Mutating a minibinder against a TetR family regulator

Our target is a TetR family transcriptional regulator from Actinomycetes.

Here is its sequence: MPRIDAPTIAEHRAHRRRVLLDAARALLVENPHEAPSLTAVAARAGLPRSSVYEYFPSAKDMLLELVQEVLPNWSRRVNAAMDAAGTPGEKVLAYATANLRLVAEGEHALATALIQSVPGDQVDASTQLMHDQMSQPLCAAVEQLGVPDPATTARLISSVVYTASRMIEDGAETSAVDARVRELLAPFLLGHV

And here is the 63-residue minibinder we start from: MDLSGLSREEQKAFLEEFADYSLQKAKELYDEAEESGSDNTYEANILYDAGYDLREFIEEYFN

The two are predicted to dock like this:
Amino acid sequence: MPRIDAPTIAEHRAHRRRVLLDAARALLVENPHEAPSLTAVAARAGLPRSSVYEYFPSAKDMLLELVQEVLPNWSRRVNAAMDAAGTPGEKVLAYATANLRLVAEGEHALATALIQSVPGDQVDASTQLMHDQMSQPLCAAVEQLGVPDPATTARLISSVVYTASRMIEDGAETSAVDARVRELLAPFLLGHV
Amino acid sequence: MDLSGLSREEQKAFLEEFADYSLQKAKELYDEAEESGSDNTYEANILYDAGYDLREFIEEYFN
């Protein structure tokens, strides 16, 4: 009976890793513009500073693991909102609103913190792939609008959503920003058949 | 659902506000990178491009 009720070494390490990742997420939600240090994460998790390096060699490694956890959640929530919408224009608006709500929940801050942790001329392909995956549902819906230049249209809509996301991270109220985005885009999107 | 409560002039003004915000934030990030000696301008580049995308759209659509 000695090992049945106690976690294995592997289970204990997995729990400690999860506690550290949850602490990092909480710190990013509280301060989306500042990548948390491993020292701050350890303190938040109630773990010794020296032990955190056994789980993550760098803050970048920790943030990358968080990004890989949040991207499927982002995709699922954005696609669900778009699937519930009827017309392609309504899908684009649903994409925008879903993104802004996820920003308010801190999901976008993880990607921003990762980007800030790398040298500028060495931003890697995984960062680019993440941004491409986040834009793909928008591109698909814009193609369905039948506009003359769907790639340019999707890029403009992405620019509005990214700017709005930054406003929310800078402290603007999410519902107010969402209302403004809808006011900007709806005449264009809902006026097309 | 009709969300077009704004005149075209008001729509233009809101898009200009977004463009100005994006470009001002990009400028701040470029300045911070220069002051810190960082060569990481990835987010600043995104905001710069977003701001100019919006300005080009405004020029083409409202003028």

All the structures and binding effects that follow come from computed predictions, and none has been measured.

With the starting design as our baseline, we mutate the binder's tyrosine 21 to phenylalanine in the first helix, and tyrosine 42 to lysine and glutamate 43 to leucine in the second. Predicted affinity falls sharply. In the baseline, Tyr21 hydrogen bonds to the target's Asp170, Tyr42 rests against the target's Ile115 and Val123, and Glu43 forms a salt bridge with the target's Arg166. We have removed a hydroxyl, an aromatic ring and a negative charge at once, and the model can no longer place the binder reliably, so we cannot tell which loss matters.

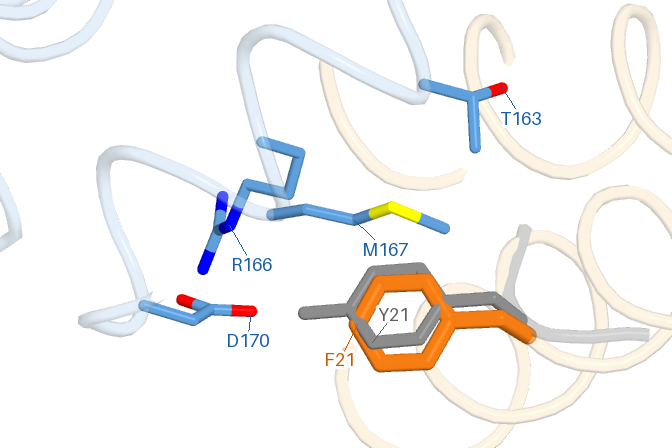
Tyrosine 21 to phenylalanine is overlaid on the baseline pose near the target's Arg166 and Asp170, with the old side chain gray, the new one orange and target residues blue. These views use one predicted model apiece and draw its polar contacts as dashes; the text counts only contacts that most of the models share.

Next we take leucine 3 to tyrosine, lysine 25 to tyrosine and aspartate 39 to phenylalanine. This is expected to hurt badly. Leu3, in the binder's opening loop, normally touches the target's Arg182 and Ala186. Lys25, on the first helix, pairs with the target's Asp170, and Asp39, between the helices, hydrogen bonds to the target's backbone at Gly120. Bulky rings could upset any of these, but there is no trustworthy structure to inspect.

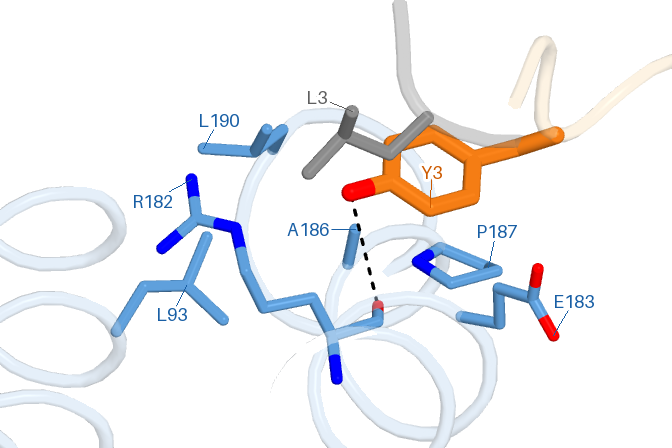
Leucine 3 to tyrosine is shown with the target's Leu93, Arg182 and Ala186.

Now a single mutation, tyrosine 21 to histidine. By the model, this mutant is far less likely to bind, and its position on the target becomes uncertain. Tyrosine does two jobs here: it lies across the target's Thr163, Arg166 and Met167, and it reaches Asp170 with a hydrogen bond. Histidine is shorter and more polar, and probably cannot do both.

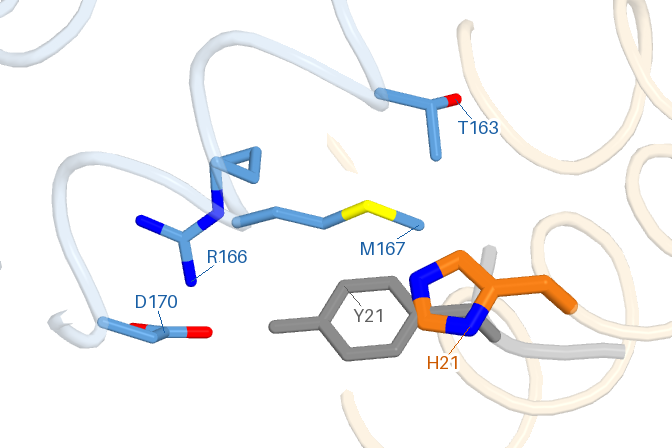
Tyrosine 21 to histidine appears beside the target's Thr163, Arg166, Met167 and Asp170.

What about lysine 25 to tyrosine on its own? It is predicted to be severely damaging, with no dependable bound arrangement. The binder's lysine sits near the target's Arg166, a like charge, but it also makes a salt bridge to the target's Asp170. Either that bridge outweighs the repulsion or the ring fits poorly. This mutation could account for the second mutant's result, which leaves its two companions unjudged.

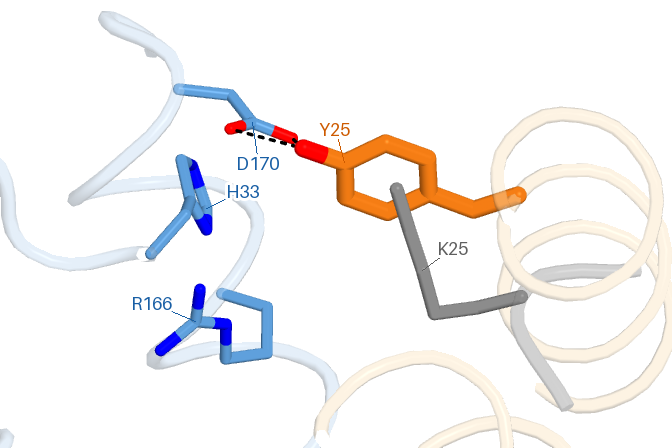
Lysine 25 to tyrosine is drawn with the target's His33, Arg166 and Asp170.

Along the second helix, we change glutamate 43 to glycine, isoleucine 46 to arginine and aspartate 53 to glutamate. Predicted affinity drops steeply. The original residues meet the target's Arg166, Tyr162 and Arg155, respectively. Removing an acid and adding a base seems a poor match for a surface bearing arginines, and glycine tends to loosen a helix. Without a credible complex, those remain inferences.

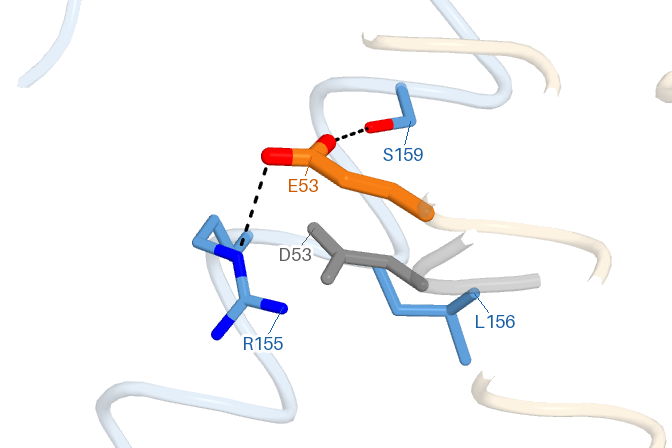
Aspartate 53 to glutamate is shown near the target's Arg155, Leu156 and Ser159.

Our next mutant combines phenylalanine 18 to lysine, leucine 29 to phenylalanine and isoleucine 46 to leucine. The model finds it much less likely to bind and cannot settle on a placement. Phe18, on the binder's first helix, nestles among the target's Val160, Thr163, Ala164, Met167 and Val181. Burying a charge in that largely hydrophobic pocket is the obvious suspect, although the other two mutations may contribute.

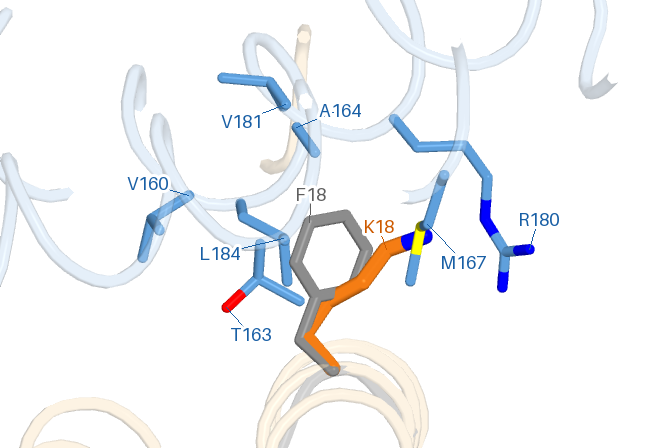
Phenylalanine 18 to lysine is overlaid on the baseline pose among the target's Val160, Ala164, Met167 and Val181.

Still working from the starting design, we take serine 22 to alanine and glutamate 43 to aspartate. The pair is expected to help. On the first helix, Ala22 gives up serine's hydrogen bond to the target's Thr163 but stays in contact with it, and alanine generally suits a helix. The shorter Asp43 hydrogen bonds to the target's His108 and Tyr162, where glutamate paired with Arg166. The binder's Leu47 and Phe57 also pick up contacts with the target's Arg166 and Phe188, respectively. We cannot divide the credit, and both mutations enter the baseline.

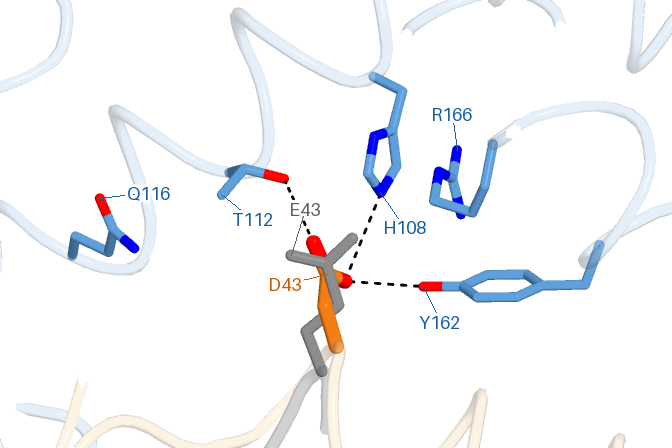
Glutamate 43 to aspartate appears with the target's His108, Tyr162 and Arg166.

On that background we try phenylalanine 14 to threonine, in the first helix. Predicted affinity rises. The phenylalanine leaned on the target's Arg180 and Leu184, while threonine touches only Leu184, so the contacts do not explain the gain. A large ring is apparently unnecessary here, and we carry Thr14 forward.

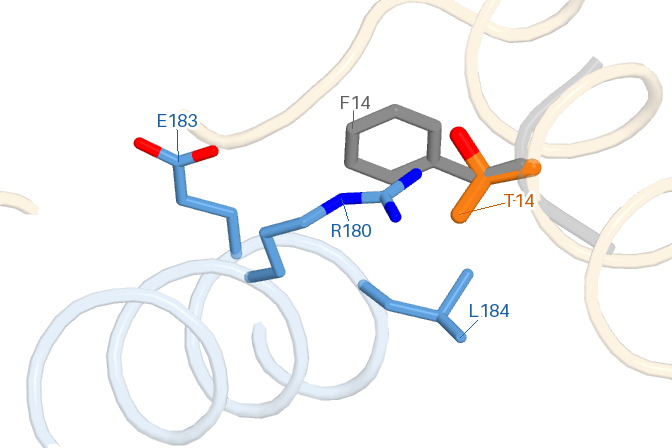
Phenylalanine 14 to threonine is drawn beside the target's Arg180, Glu183 and Leu184.

Back on the second helix, we mutate leucine 47 to glutamate, alanine 50 to histidine and phenylalanine 57 to isoleucine. Together they are predicted to be damaging. Yet the new contacts look attractive: Glu47 forms a salt bridge with the target's Arg166 and a hydrogen bond with its Tyr162, and His50 bonds to the target's Ser159. Ile57, meanwhile, trades the target's Phe188 for Thr152. Polar groups must shed water to enter an interface, and perhaps these bonds do not repay that cost. We keep the baseline.

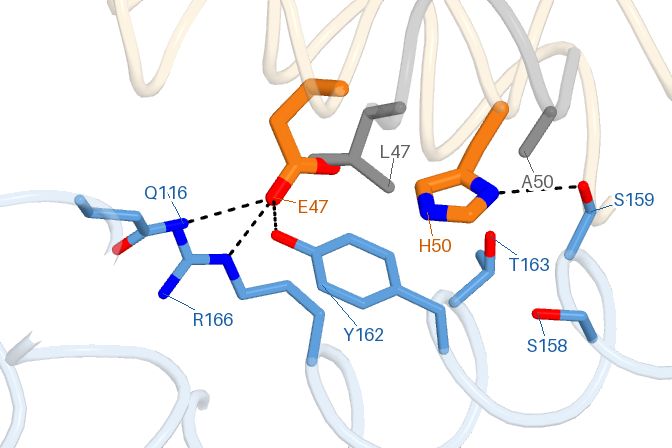
Leucine 47 to glutamate and alanine 50 to histidine are shown with the target's Ser159, Tyr162 and Arg166.

Now we reverse a charge on the same helix, aspartate 53 to lysine. This is expected to hurt. The aspartate makes a salt bridge with the target's Arg155, whereas lysine only grazes that arginine and nearby Ser159. The simplest reading is that this spot prefers a negative partner, so Asp53 stays.

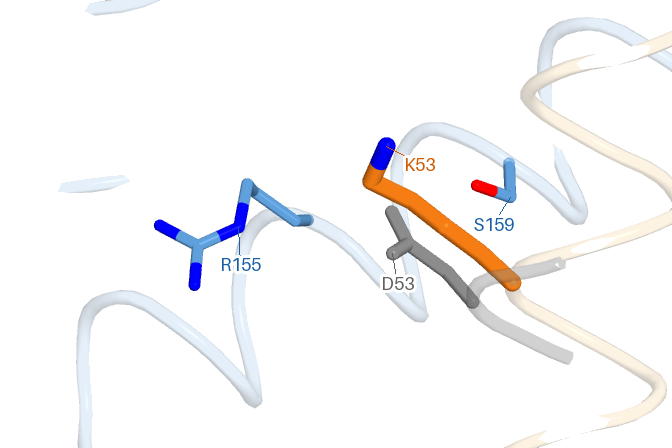
Aspartate 53 to lysine appears beside the target's Arg155 and Ser159.

In the first helix we then change arginine 8 to methionine and alanine 22 to glycine. Predicted affinity falls. Position 8 has no lasting contact with the target in either form. Gly22 almost loses touch with the target's Thr163, and the binder's Phe18 and Tyr21 stop packing against that threonine too. This suggests that alanine's methyl group helps seat the helix, though an effect from position 8 is possible. Neither mutation is kept.

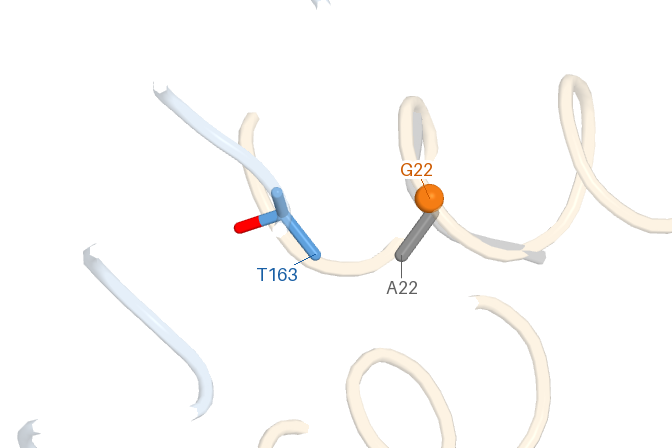
Alanine 22 to glycine is drawn with the target's Thr163.

Consider phenylalanine 18 to arginine together with leucine 29 to proline. The combination is predicted to be highly damaging, and no convincing complex emerges. Once again we offer a charge to the hydrophobic pocket that holds the binder's Phe18. The binder's Leu29 hardly reaches the target, but proline there could disrupt the first helix, so either mutation might be enough.

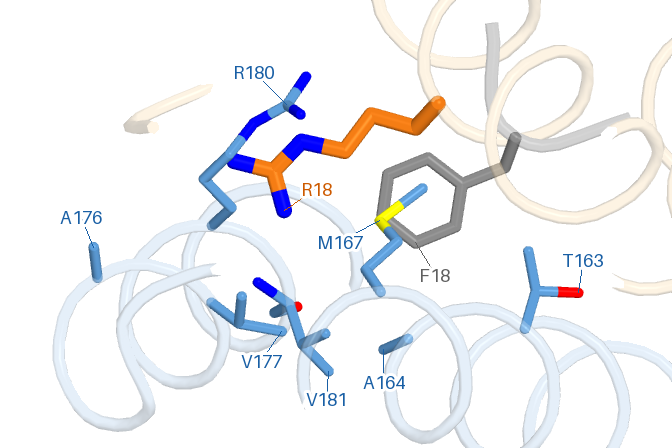
Phenylalanine 18 to arginine is overlaid on the baseline pose near the target's Ala164, Met167, Arg180 and Val181.

Next come aspartate 43 to glutamate and glutamate 56 to serine, both in the second helix. These are predicted to be tolerated, with essentially no change. In this comparison, either acid at position 43 forms a salt bridge with the target's Arg166. Glutamate exchanges hydrogen bonds to the target's His108 and Tyr162 for one to Gln116, and approaches the like-charged Glu169. Binder position 56 makes no consistent contact. That hints that Ala22 mattered more in the earlier pair, without proving it. The baseline keeps Asp43 and Glu56.

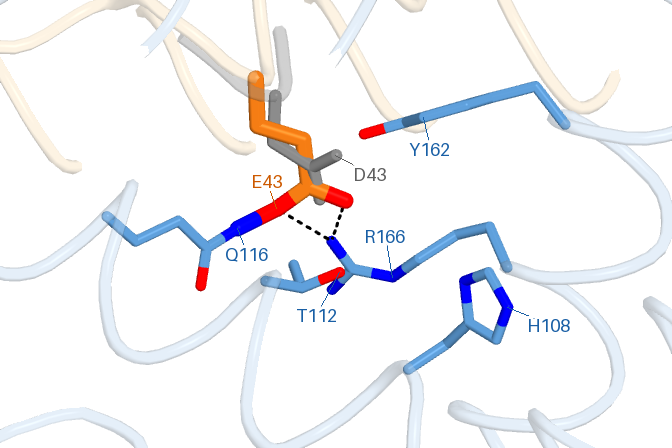
Aspartate 43 to glutamate is shown among the target's His108, Gln116, Tyr162 and Arg166.

Now we mutate leucine 6 to methionine, leucine 15 to isoleucine and asparagine 40 to phenylalanine. By the model, this mutant is more likely to bind. In the loop between the helices, Asn40 touched the target's Gln116, and Phe40 extends that contact over Thr112 and Ile115, plausibly burying more nonpolar surface. Met6, in the opening loop, keeps leucine's contacts with the target's Glu183 and Leu184 and adds a backbone-to-backbone hydrogen bond with Glu183. On the first helix, Ile15 meets the target's Leu184 as leucine did, and the binder's Gln11 gains a hydrogen bond to that residue's backbone. All three mutations share the credit and join the baseline.

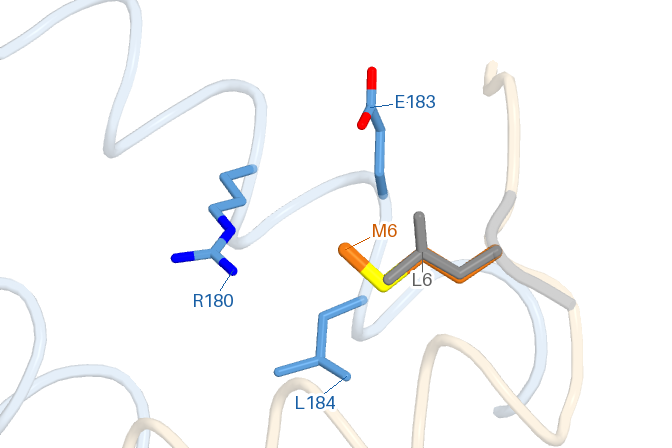
Leucine 6 to methionine appears with the target's Arg180, Glu183 and Leu184.

From there, we take methionine 6 to leucine and phenylalanine 40 to aspartate. Predicted affinity falls a long way. Leu6 lacks the backbone hydrogen bond to the target's Glu183, and Asp40 lets go of the target's Thr112 and Ile115, retaining only Gln116. At least one of these loop positions seems important, but since they change together we cannot say which. The baseline stands.

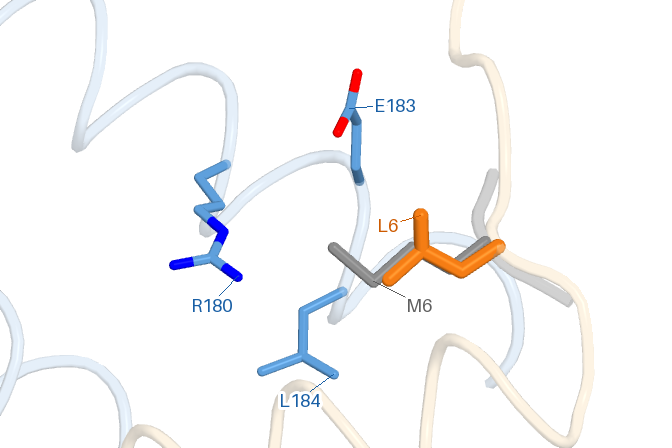
Methionine 6 to leucine is drawn beside the target's Arg180, Glu183 and Leu184.

Another mutant carries threonine 14 to lysine, phenylalanine 40 to asparagine and tyrosine 42 to phenylalanine. It is expected to hurt a great deal. Lys14 gains a salt bridge to the target's Glu183, but the binder's Met6 and Gln11 lose their hydrogen bonds to the target's backbone in that same region. Asn40 bonds to the target's backbone at Ile115 and Val118 in place of the ring's packing, and Phe42 has no hydroxyl for the target's His131. The new polar contacts apparently fail to cover the losses, and we keep none of these mutations.

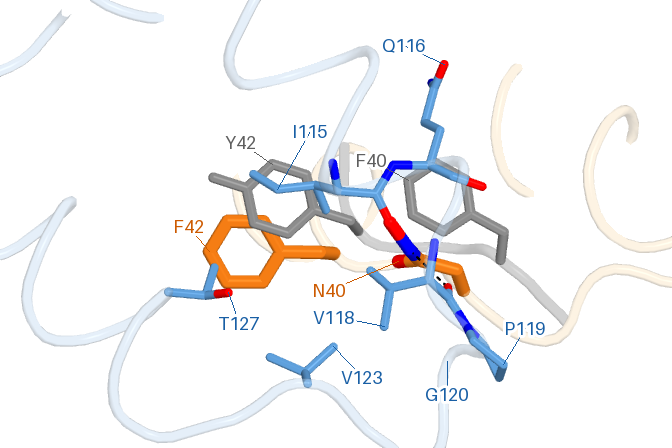
Phenylalanine 40 to asparagine and tyrosine 42 to phenylalanine are shown with the target's Ile115, Gln116, Val118 and Val123.

We turn to alanine 22 to asparagine and leucine 47 to tryptophan, one on each helix. The model makes this mutant far less likely to bind, and leaves its placement unresolved. In the baseline, Ala22 sits against the target's Thr163, and Leu47 against the target's Tyr162 and Arg166. Both replacements are larger, so crowding against that target helix is a reasonable guess.

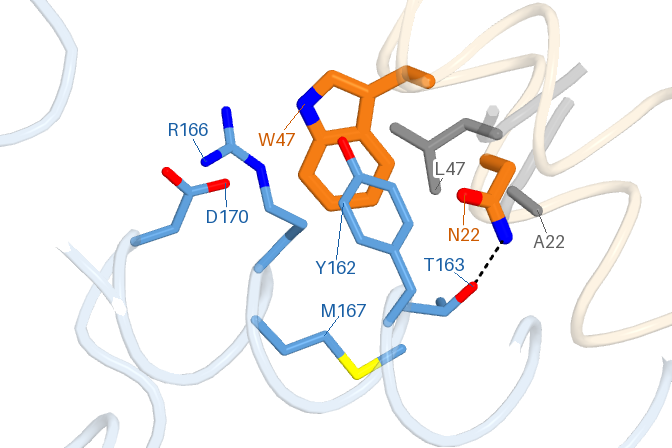
Leucine 47 to tryptophan and alanine 22 to asparagine appear near the target's Tyr162, Thr163 and Arg166.

The best design overall is therefore the baseline carrying Met6, Thr14, Ile15, Ala22, Phe40 and Asp43. It is predicted to be far more likely to bind than the starting design, and its interface is modelled with confidence.

Here is its sequence: MDLSGMSREEQKATIEEFADYALQKAKELYDEAEESGSDFTYDANILYDAGYDLREFIEEYFN

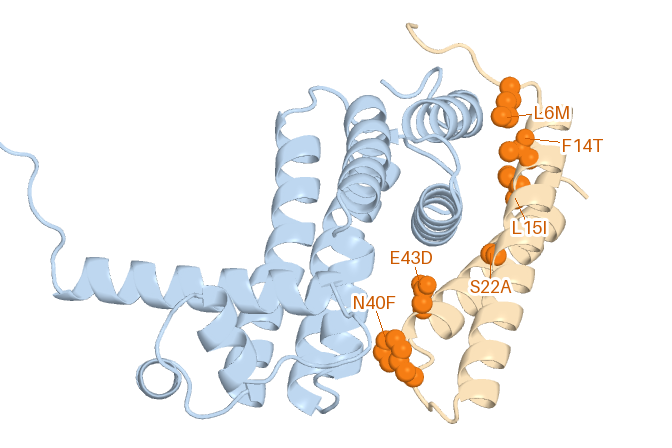
The whole final complex shows the target in pale blue and the binder in pale orange, with side chains that differ from the start as orange spheres.

So what does this target want from a binder? On the first helix, the predictions favor Phe18 in the hydrophobic pocket, Tyr21 and Lys25 both reaching the target's Asp170, and a small alanine at position 22 against the target's Thr163. They also prefer threonine to phenylalanine at position 14. On the second helix, they favor acids at positions 43 and 53, facing the target's Arg166 and Arg155, with nonpolar side chains at 46, 47, 50 and 57. Toward the edges, they favor Phe40 and Tyr42 around the target's Ile115, and Met6 beside the target's Glu183, although that evidence comes only from combined mutations.

The predictions argue against a positive charge at binder position 18 or 53, against giving up either partner of the target's Asp170, and, more tentatively, against glycine or proline in the helices and extra bulk at positions 22 and 47. They also caution against trading hydrophobic packing for new hydrogen bonds and salt bridges, because mutants that gain such bonds here can still lose predicted affinity.